The target is a bacterial haloalkane dehalogenase, represented here by this segment: MDVLRTPYERFTDLPGFPFDPHYVEVGGLRMHYLDEGPAGGDVVLLLHGEPSWSYLYRTMIPVLVDAGLRAVAIDLVGFGRSDKPADRADYTYQAHVDWTWGAVAALGLADITLVCQD

The starting binder is a 118-residue nanobody: QVQLVESGGGLVQAGGSLRLSCVVSGSTFSSNPYGWYRQAPGKQRELVAAILDESGTFYVDSVKGRFTISKDNAKKTVYLQMNSLKPEDTADYFCNLRFADDPNKNVWGQGTQVTVSS

In silico complex, binder last:
């Protein structure tokens, strides 16, 4: 599997996006996520849709954090700061399910409230 | 200046319904996250529901399945439909706007009182 990684300098100086980047390995791919708020807070998982990435949720995250919640936003494989397999055939619905829930499992997230685009 | 004006509160029997409205005046309606908060006597103000455009909604567990947050962009109005009301829902309800370009800036309405009698 050929994998592309966007150079980090493409992500510097984004307006309203002060969040530290975090990374997790899933099936040999590096996935980016945001993890804001108290470590013991109830987890809200924020999943973007196409063609967006975790930047979509930059304004929702402070709302949730101010409410005492832990906001976790994942970049899907192929988007944002996550690794990008080069072949379109690698991007199946099932692959996205496996990658995304693999990241959730690797982070040890439980009792999740989900926020997603339609 | 952006202003938020809530309405729709009142006295209702347990099991009843109310729809709260938050009319936004000024030039900044779309793309900003909006939230409904409530404050019961002697309690801290708490997040109830939040909305980011049409797709991203969040509800606290105590209202999930009973309350629905929505927006009407043409009317510059945010709604909270409250069904199956309980005495525990008695509170002042406040609309909040957090600015998309500065997540530390936000605006509050004056609130609308909801009283649920047994």
């Amino acid at each position: 599997m050929d994998v592309l990684r966007t150079p980090y300098e493409r992500f510097t100086d984004l307006p309203g996006f002060p969040f530290d980047p975090h990374y997790v390995e899933v099936g040999g791919l590096r996935m980016h996520y945001l993890d804001e708020g108290p470590a013991g807070g109830d987890v809200v998982l924020l999943l973007h849709g196409e063609p967006s990435w975790s930047y979509l949720y930059r304004t929702m995250i402070p709302v949730l954090v101010d409410a005492g919640l832990r906001a976790v936003a994942i970049d899907l494989v192929g988007f944002g700061r996550s690794d990008k397999p080069a072949d379109r055939a690698d991007y199946t619905y099932q692959a996205h399910v496996d990658w995304t829930w693999g990241a959730v499992a690797a982070l040890g997230l439980a009792d999740i409230t989900l926020v997603c685009q339609d | 200046q952006v202003q938020l004006v809530e309405s729709g509160g009142g006295l209702v029997q347990a099991g009843g319904s109310l729809r709260l409205s938050c009319v936004v005046s000024g030039s900044t309606f779309s793309s900003n996250p909006y939230g409904w908060y409530r404050q019961a006597p002697g309690k801290q103000r708490e997040l109830v529901a939040a909305i980011l455009d049409e797709s991203g909604t969040f509800y606290v567990d105590s209202v999930k399945g009973r309350f629905t947050i929505s927006k009407d962009n043409a009317k510059k109005t945010v709604y909270l439909q409250m069904n199956s009301l309980k005495p525990e829902d008695t509170a002042d309800y406040f609309c909040n706007l957090r600015f998309a370009d500065d997540p530390n800036k936000n605006v509050w309405g004056q609130g609308t009182q909801v009283t649920v009698s047994s």

The site centres on a helical stretch of the target running from Leu56 to Ala67, together with loop residue Leu69 and the neighbouring strand residues Val44, Thr113 and Val115 to Gln117. The nanobody's CDR2 spans the helical and strand surfaces, while its CDR1 residue Pro33 and framework residue Leu47 both rest on target Val63. From CDR3, Arg98 forms a salt bridge with target Asp66, and Pro103 lies against target Pro62. Numbering is sequential along each chain and follows no antibody scheme.

All structures and changes in binding described here come from a computational assessment of predicted interfaces, and none is measured. Each design carries one substitution in the template, which is the best binder so far and initially the starting nanobody.

The F58H variant's engagement with the target likely fades sharply. In the template, Phe58 of CDR2 lies on a largely nonpolar patch formed by target Val44, Leu64, Leu69, Thr113 and Val115. With histidine there, the binder cannot be placed reliably. Histidine keeps a flat ring but is smaller and more polar, so it probably suits this patch poorly.

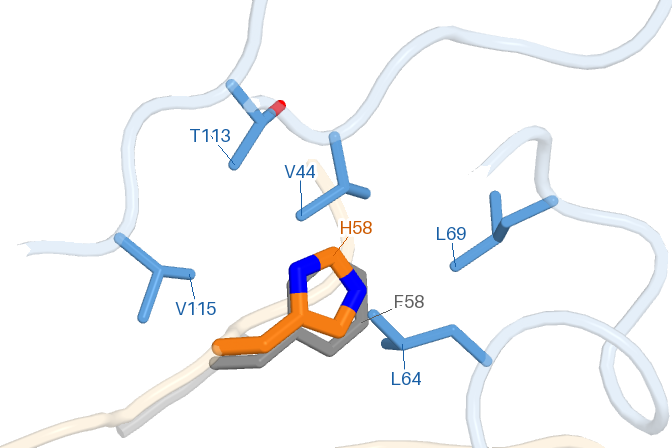
F58H, with the old side chain in gray, the new one in orange, and target Val44, Leu64, Leu69, Thr113 and Val115 in blue. Throughout, dashed lines are the polar contacts of just the one model drawn; only those that persist from model to model count as bonds in the text.

The S55D variant is predicted to bind the target about as well as the template, which is retained. Ser55 of CDR2 rests against target Gln117, whereas the aspartate sits near the like charge of target Asp118. Any repulsion appears to cost little, perhaps because solvent screens it.

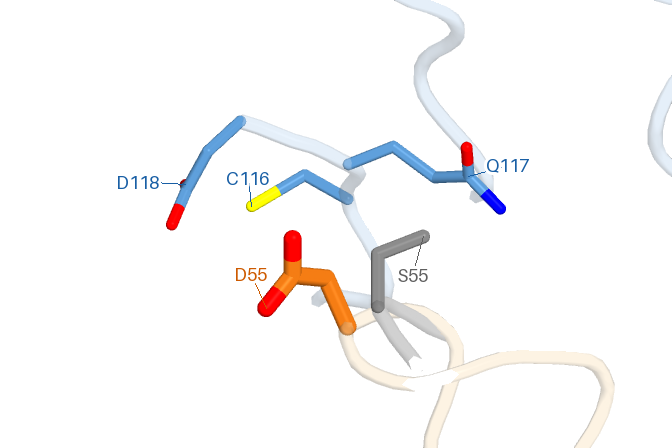
S55D beside target Cys116, Gln117 and Asp118.

Once A50G is introduced, the modelled interaction weakens greatly. Ala50 of CDR2 contacts target Met60, and the glycine variant has no dependable binding geometry. Glycine removes the contacting methyl group and loosens the backbone, and either effect could be responsible.

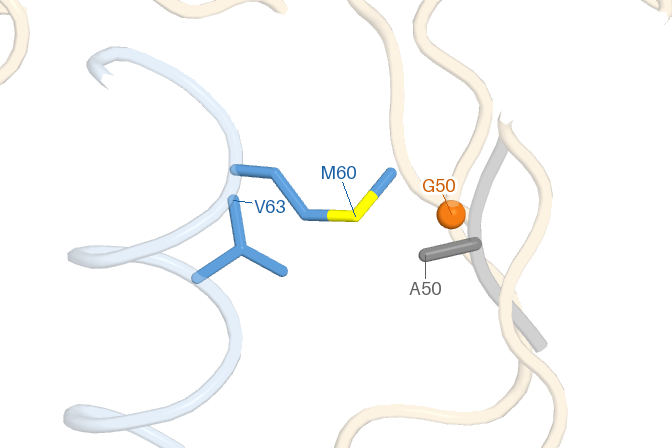
A50G with target Met60 and Val63.

With F58L, engagement likely falls steeply. The broad contact of binder Phe58 with the patch around target Leu64 and Val115 gives way to an uncertain placement. Since leucine is nonpolar and histidine is aromatic, yet neither serves, the patch seems to need the size, flatness and hydrophobicity of phenylalanine together.

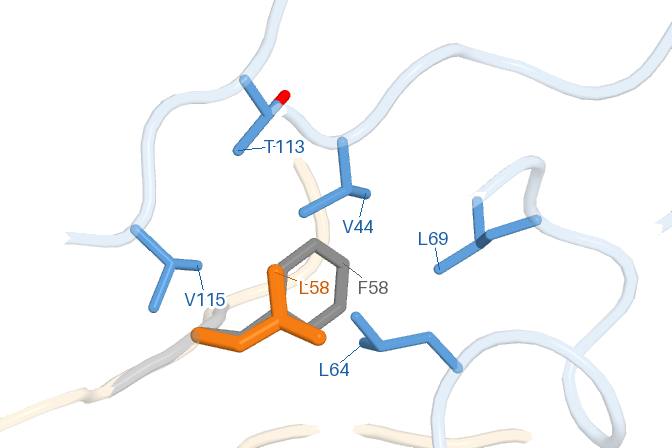
F58L laid onto the template's pose, among target Val44, Leu64, Leu69, Thr113 and Val115.

The S55L variant is expected to bind about as well as the template and is not carried forward. The leucine exchanges target Gln117 for Leu56, Tyr57 and Met60, and the binder shifts. Binder Tyr37 now contacts and hydrogen-bonds to target Asp66, and binder Pro103 reaches target Gly16. However, binder Pro33, Ala50 and Phe58 lose their respective contacts with target Val63, Met60 and Val44, so gains and losses plausibly cancel.

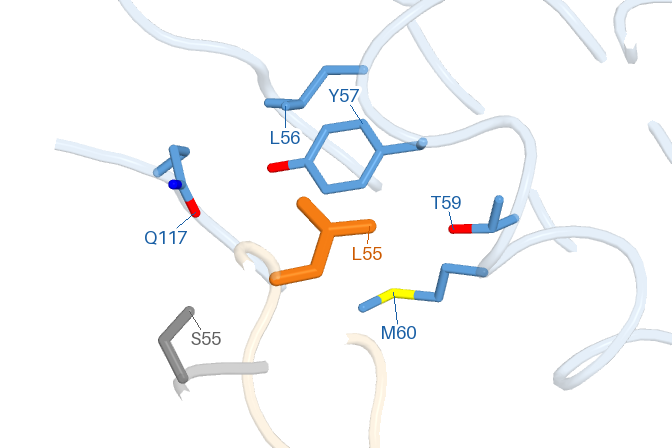
S55L with the template laid onto the new pose, near target Leu56, Tyr57, Met60 and Gln117.

Once S55V is introduced, the predicted interaction weakens severely. The serine's contact with target Gln117 is replaced by no clearly defined complex. Neither bulk nor hydrophobicity explains this, because leucine is tolerated. Unlike serine, aspartate and leucine, valine branches at its beta carbon, which may strain the backbone of this CDR2 loop.

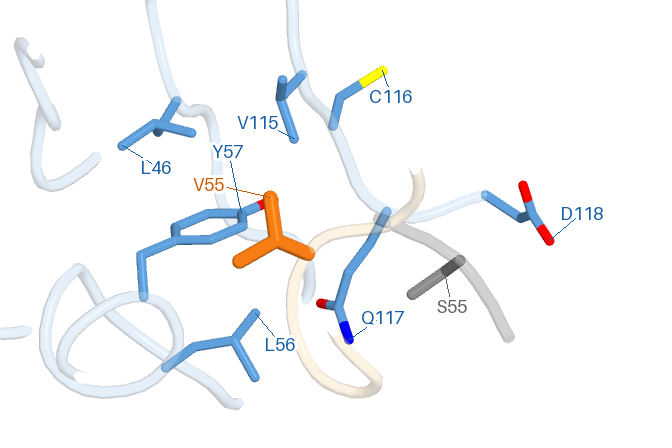
S55V laid onto the template's pose, near target Leu56, Tyr57 and Val115 to Asp118.

The I51L variant's engagement with the target likely drops a long way. Ile51 of CDR2 only grazes target Met60, yet its isomer leaves the binder without a reliable placement. So marginal a contact does not explain the loss, and the isoleucine may instead support the nanobody's own structure.

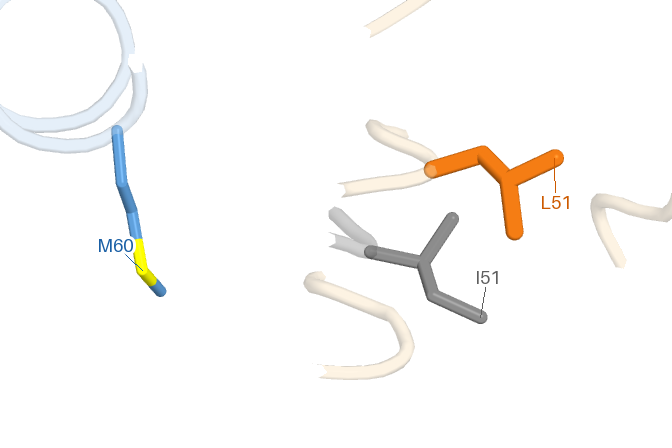
I51L near target Met60.

The E54R variant is predicted to bind far worse. Glu54 of CDR2 lies just within reach of target Asp118, so a positive charge might seem complementary, but no convincing complex emerges with arginine. The contacts leave the cause unresolved.

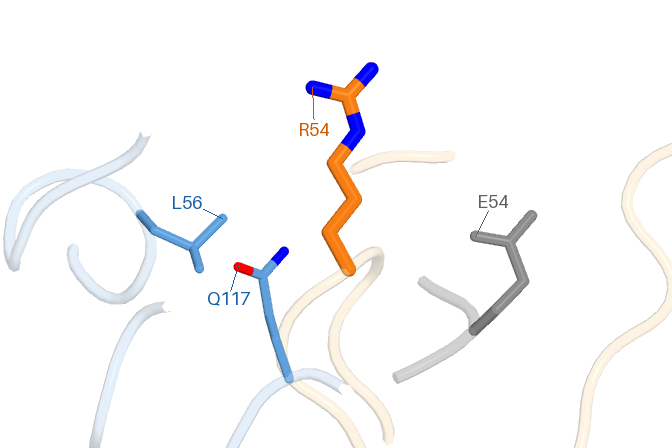
E54R laid onto the template's pose, with target Leu56 and Gln117.

With P33N in place, the computed interaction becomes much weaker. Pro33 of CDR1 sits against target Thr59 and Val63, whereas the asparagine variant cannot be positioned with confidence. A polar amide is probably costly to bury against the methyl groups of these residues.

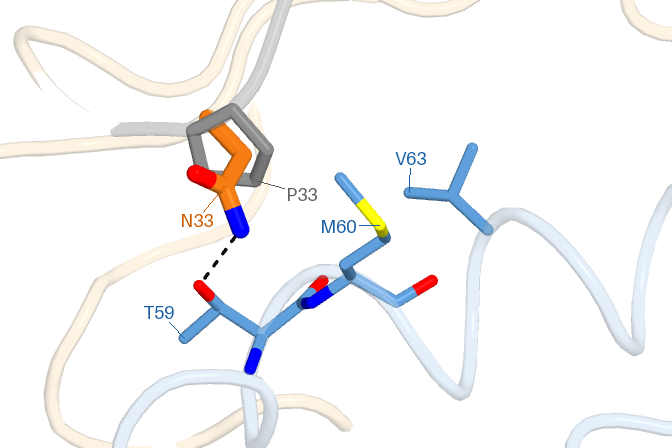
P33N facing target Thr59, Met60 and Val63.

The F58K variant's engagement likely fades drastically. Lysine puts a flexible, charged chain where the binder's phenyl ring covers target Val44, Leu64 and their neighbours, and the binding mode becomes uncertain. The patch offers no counter-charge, and the result agrees with the preference inferred from histidine and leucine.

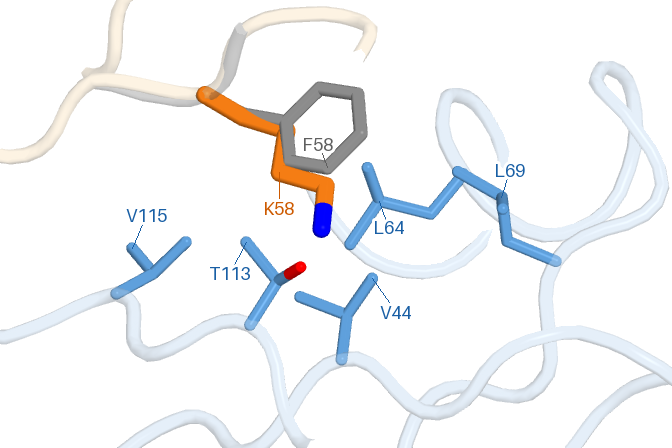
F58K laid onto the template's pose, among target Val44, Leu64, Leu69, Thr113 and Val115.

The L52K variant is expected to bind much worse. Leu52 of CDR2 makes a nonpolar contact with target Met60, and no trustworthy arrangement is found with lysine. The charged amine would presumably have to shed water against a surface that cannot compensate for it.

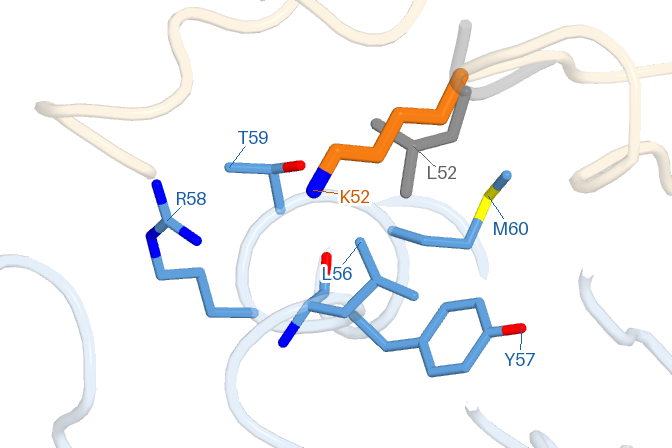
L52K laid onto the template's pose, alongside target Leu56 to Met60.

Once S31E is introduced, the modelled interaction strengthens, and this design becomes the template. Ser31 of CDR1 has no consistent contact with the target, and the glutamate merely brushes target Thr59. This hardly accounts for the gain, which may reflect longer-range electrostatics or an effect on loop conformation.

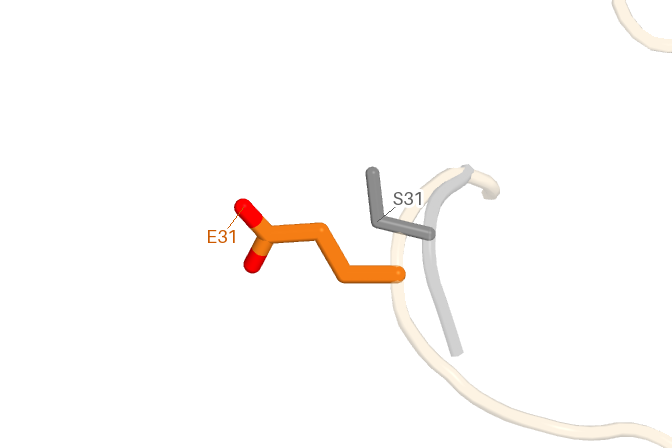
S31E, with no target residue close enough to be drawn.

When D53E is added to the new template, engagement likely declines sharply. Asp53 of CDR2 makes no lasting contact with the target, yet lengthening it by a methylene group leaves the complex poorly defined. As the charge is unchanged, a role in shaping the loop is possible, though the contacts give no explanation.

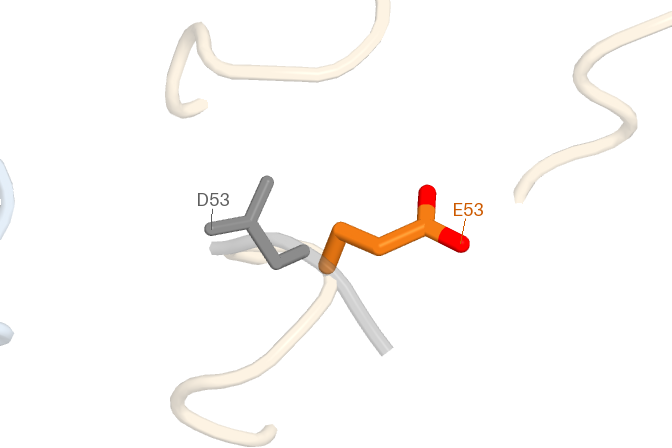
D53E, with no target residue near enough to appear.

The P33D variant is predicted to bind far worse than the template. Aspartate brings a charge to where the binder's proline meets target Thr59 and Val63, and no reliable pose results. Together with asparagine, it suggests that this helical face disfavors small polar partners.

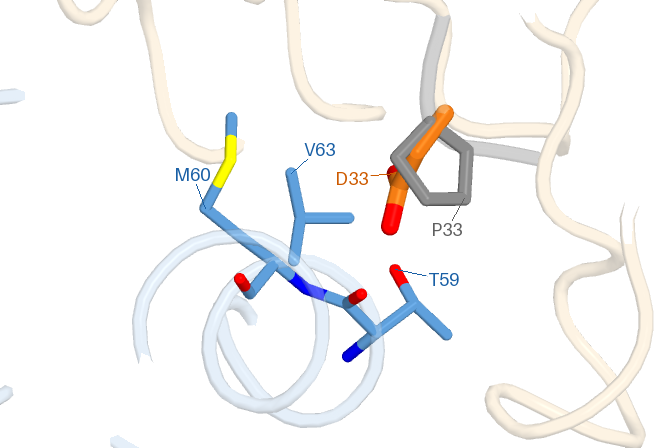
P33D laid onto the template's pose, facing target Thr59, Met60 and Val63.

Once G56I is introduced, the predicted interaction strengthens greatly, and the substitution joins S31E in the template. Binder Gly56, in CDR2, only skims target Met60, Val115 and Cys116. The isoleucine settles against target Leu56, Tyr57 and Gln117, linking the helical and strand parts of the site. It probably fills space that glycine leaves empty and buries additional nonpolar surface.

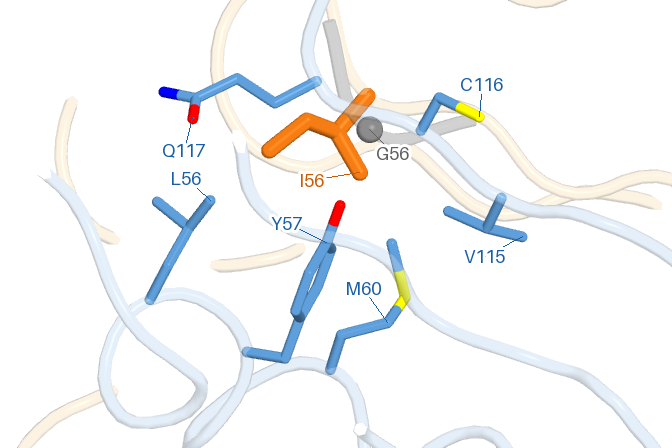
G56I among target Leu56, Tyr57, Met60 and Val115 to Gln117.

The P33L variant's engagement with the target likely intensifies, and the substitution is kept. Binder Leu33 preserves the proline's contacts with target Thr59 and Val63 and adds Met60. Binder Leu52 moves from target Met60 to Leu56 and Tyr57, and the backbone of binder Ala100 gains a hydrogen bond to target Arg58. Meanwhile, binder Ala50 loses target Met60, and binder Arg98 loses target Pro62. Given the results with asparagine and aspartate on earlier templates, position 33 appears to need nonpolar character more than proline's rigidity.

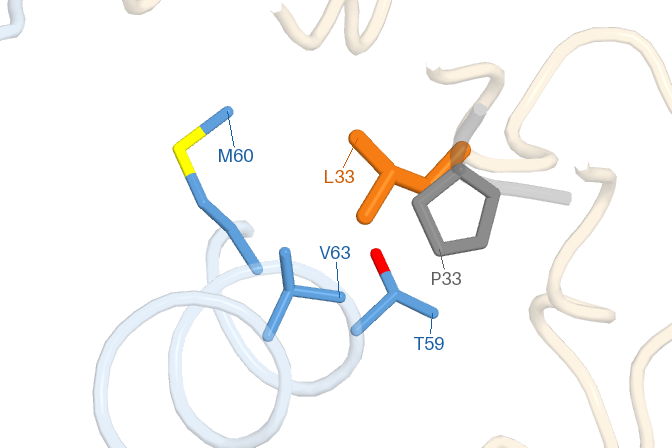
P33L facing target Thr59, Met60 and Val63.

The best design overall combines S31E, P33L and G56I and is predicted to bind far better than the starting nanobody: QVQLVESGGGLVQAGGSLRLSCVVSGSTFSENLYGWYRQAPGKQRELVAAILDESITFYVDSVKGRFTISKDNAKKTVYLQMNSLKPEDTADYFCNLRFADDPNKNVWGQGTQVTVSS

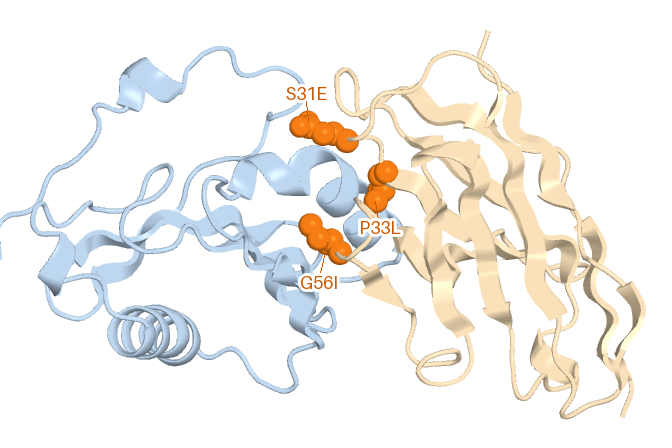
The final complex, with the target in pale blue, the binder in pale orange and the side chains that differ from the start as orange spheres.

Taken together, the predictions favor a binder that covers the target's helical face and adjoining strands with well-fitted nonpolar side chains. Binder position 58 calls for phenylalanine on the patch around target Val44, Leu64 and Val115. Position 56 benefits from an aliphatic residue such as isoleucine against target Leu56, Tyr57 and Gln117, with binder Leu52 alongside it, and position 33 from leucine across target Thr59, Met60 and Val63. Glutamate is favored at binder position 31, for reasons that remain unclear. The final interface also includes binder Leu47 and Pro103, the Arg98 salt bridge to target Asp66 and the Ala100 backbone hydrogen bond to target Arg58, although none of these positions is tested by substitution.

Within the binder, the predictions disfavor polar or charged residues at positions 33, 52 and 58, leucine in place of Phe58, glycine at position 50 and valine at the otherwise tolerant position 55. They also favor keeping Ile51, Asp53 and Glu54, since CDR2 residues with little or no target contact can be sensitive to substitution, in some cases even a conservative one.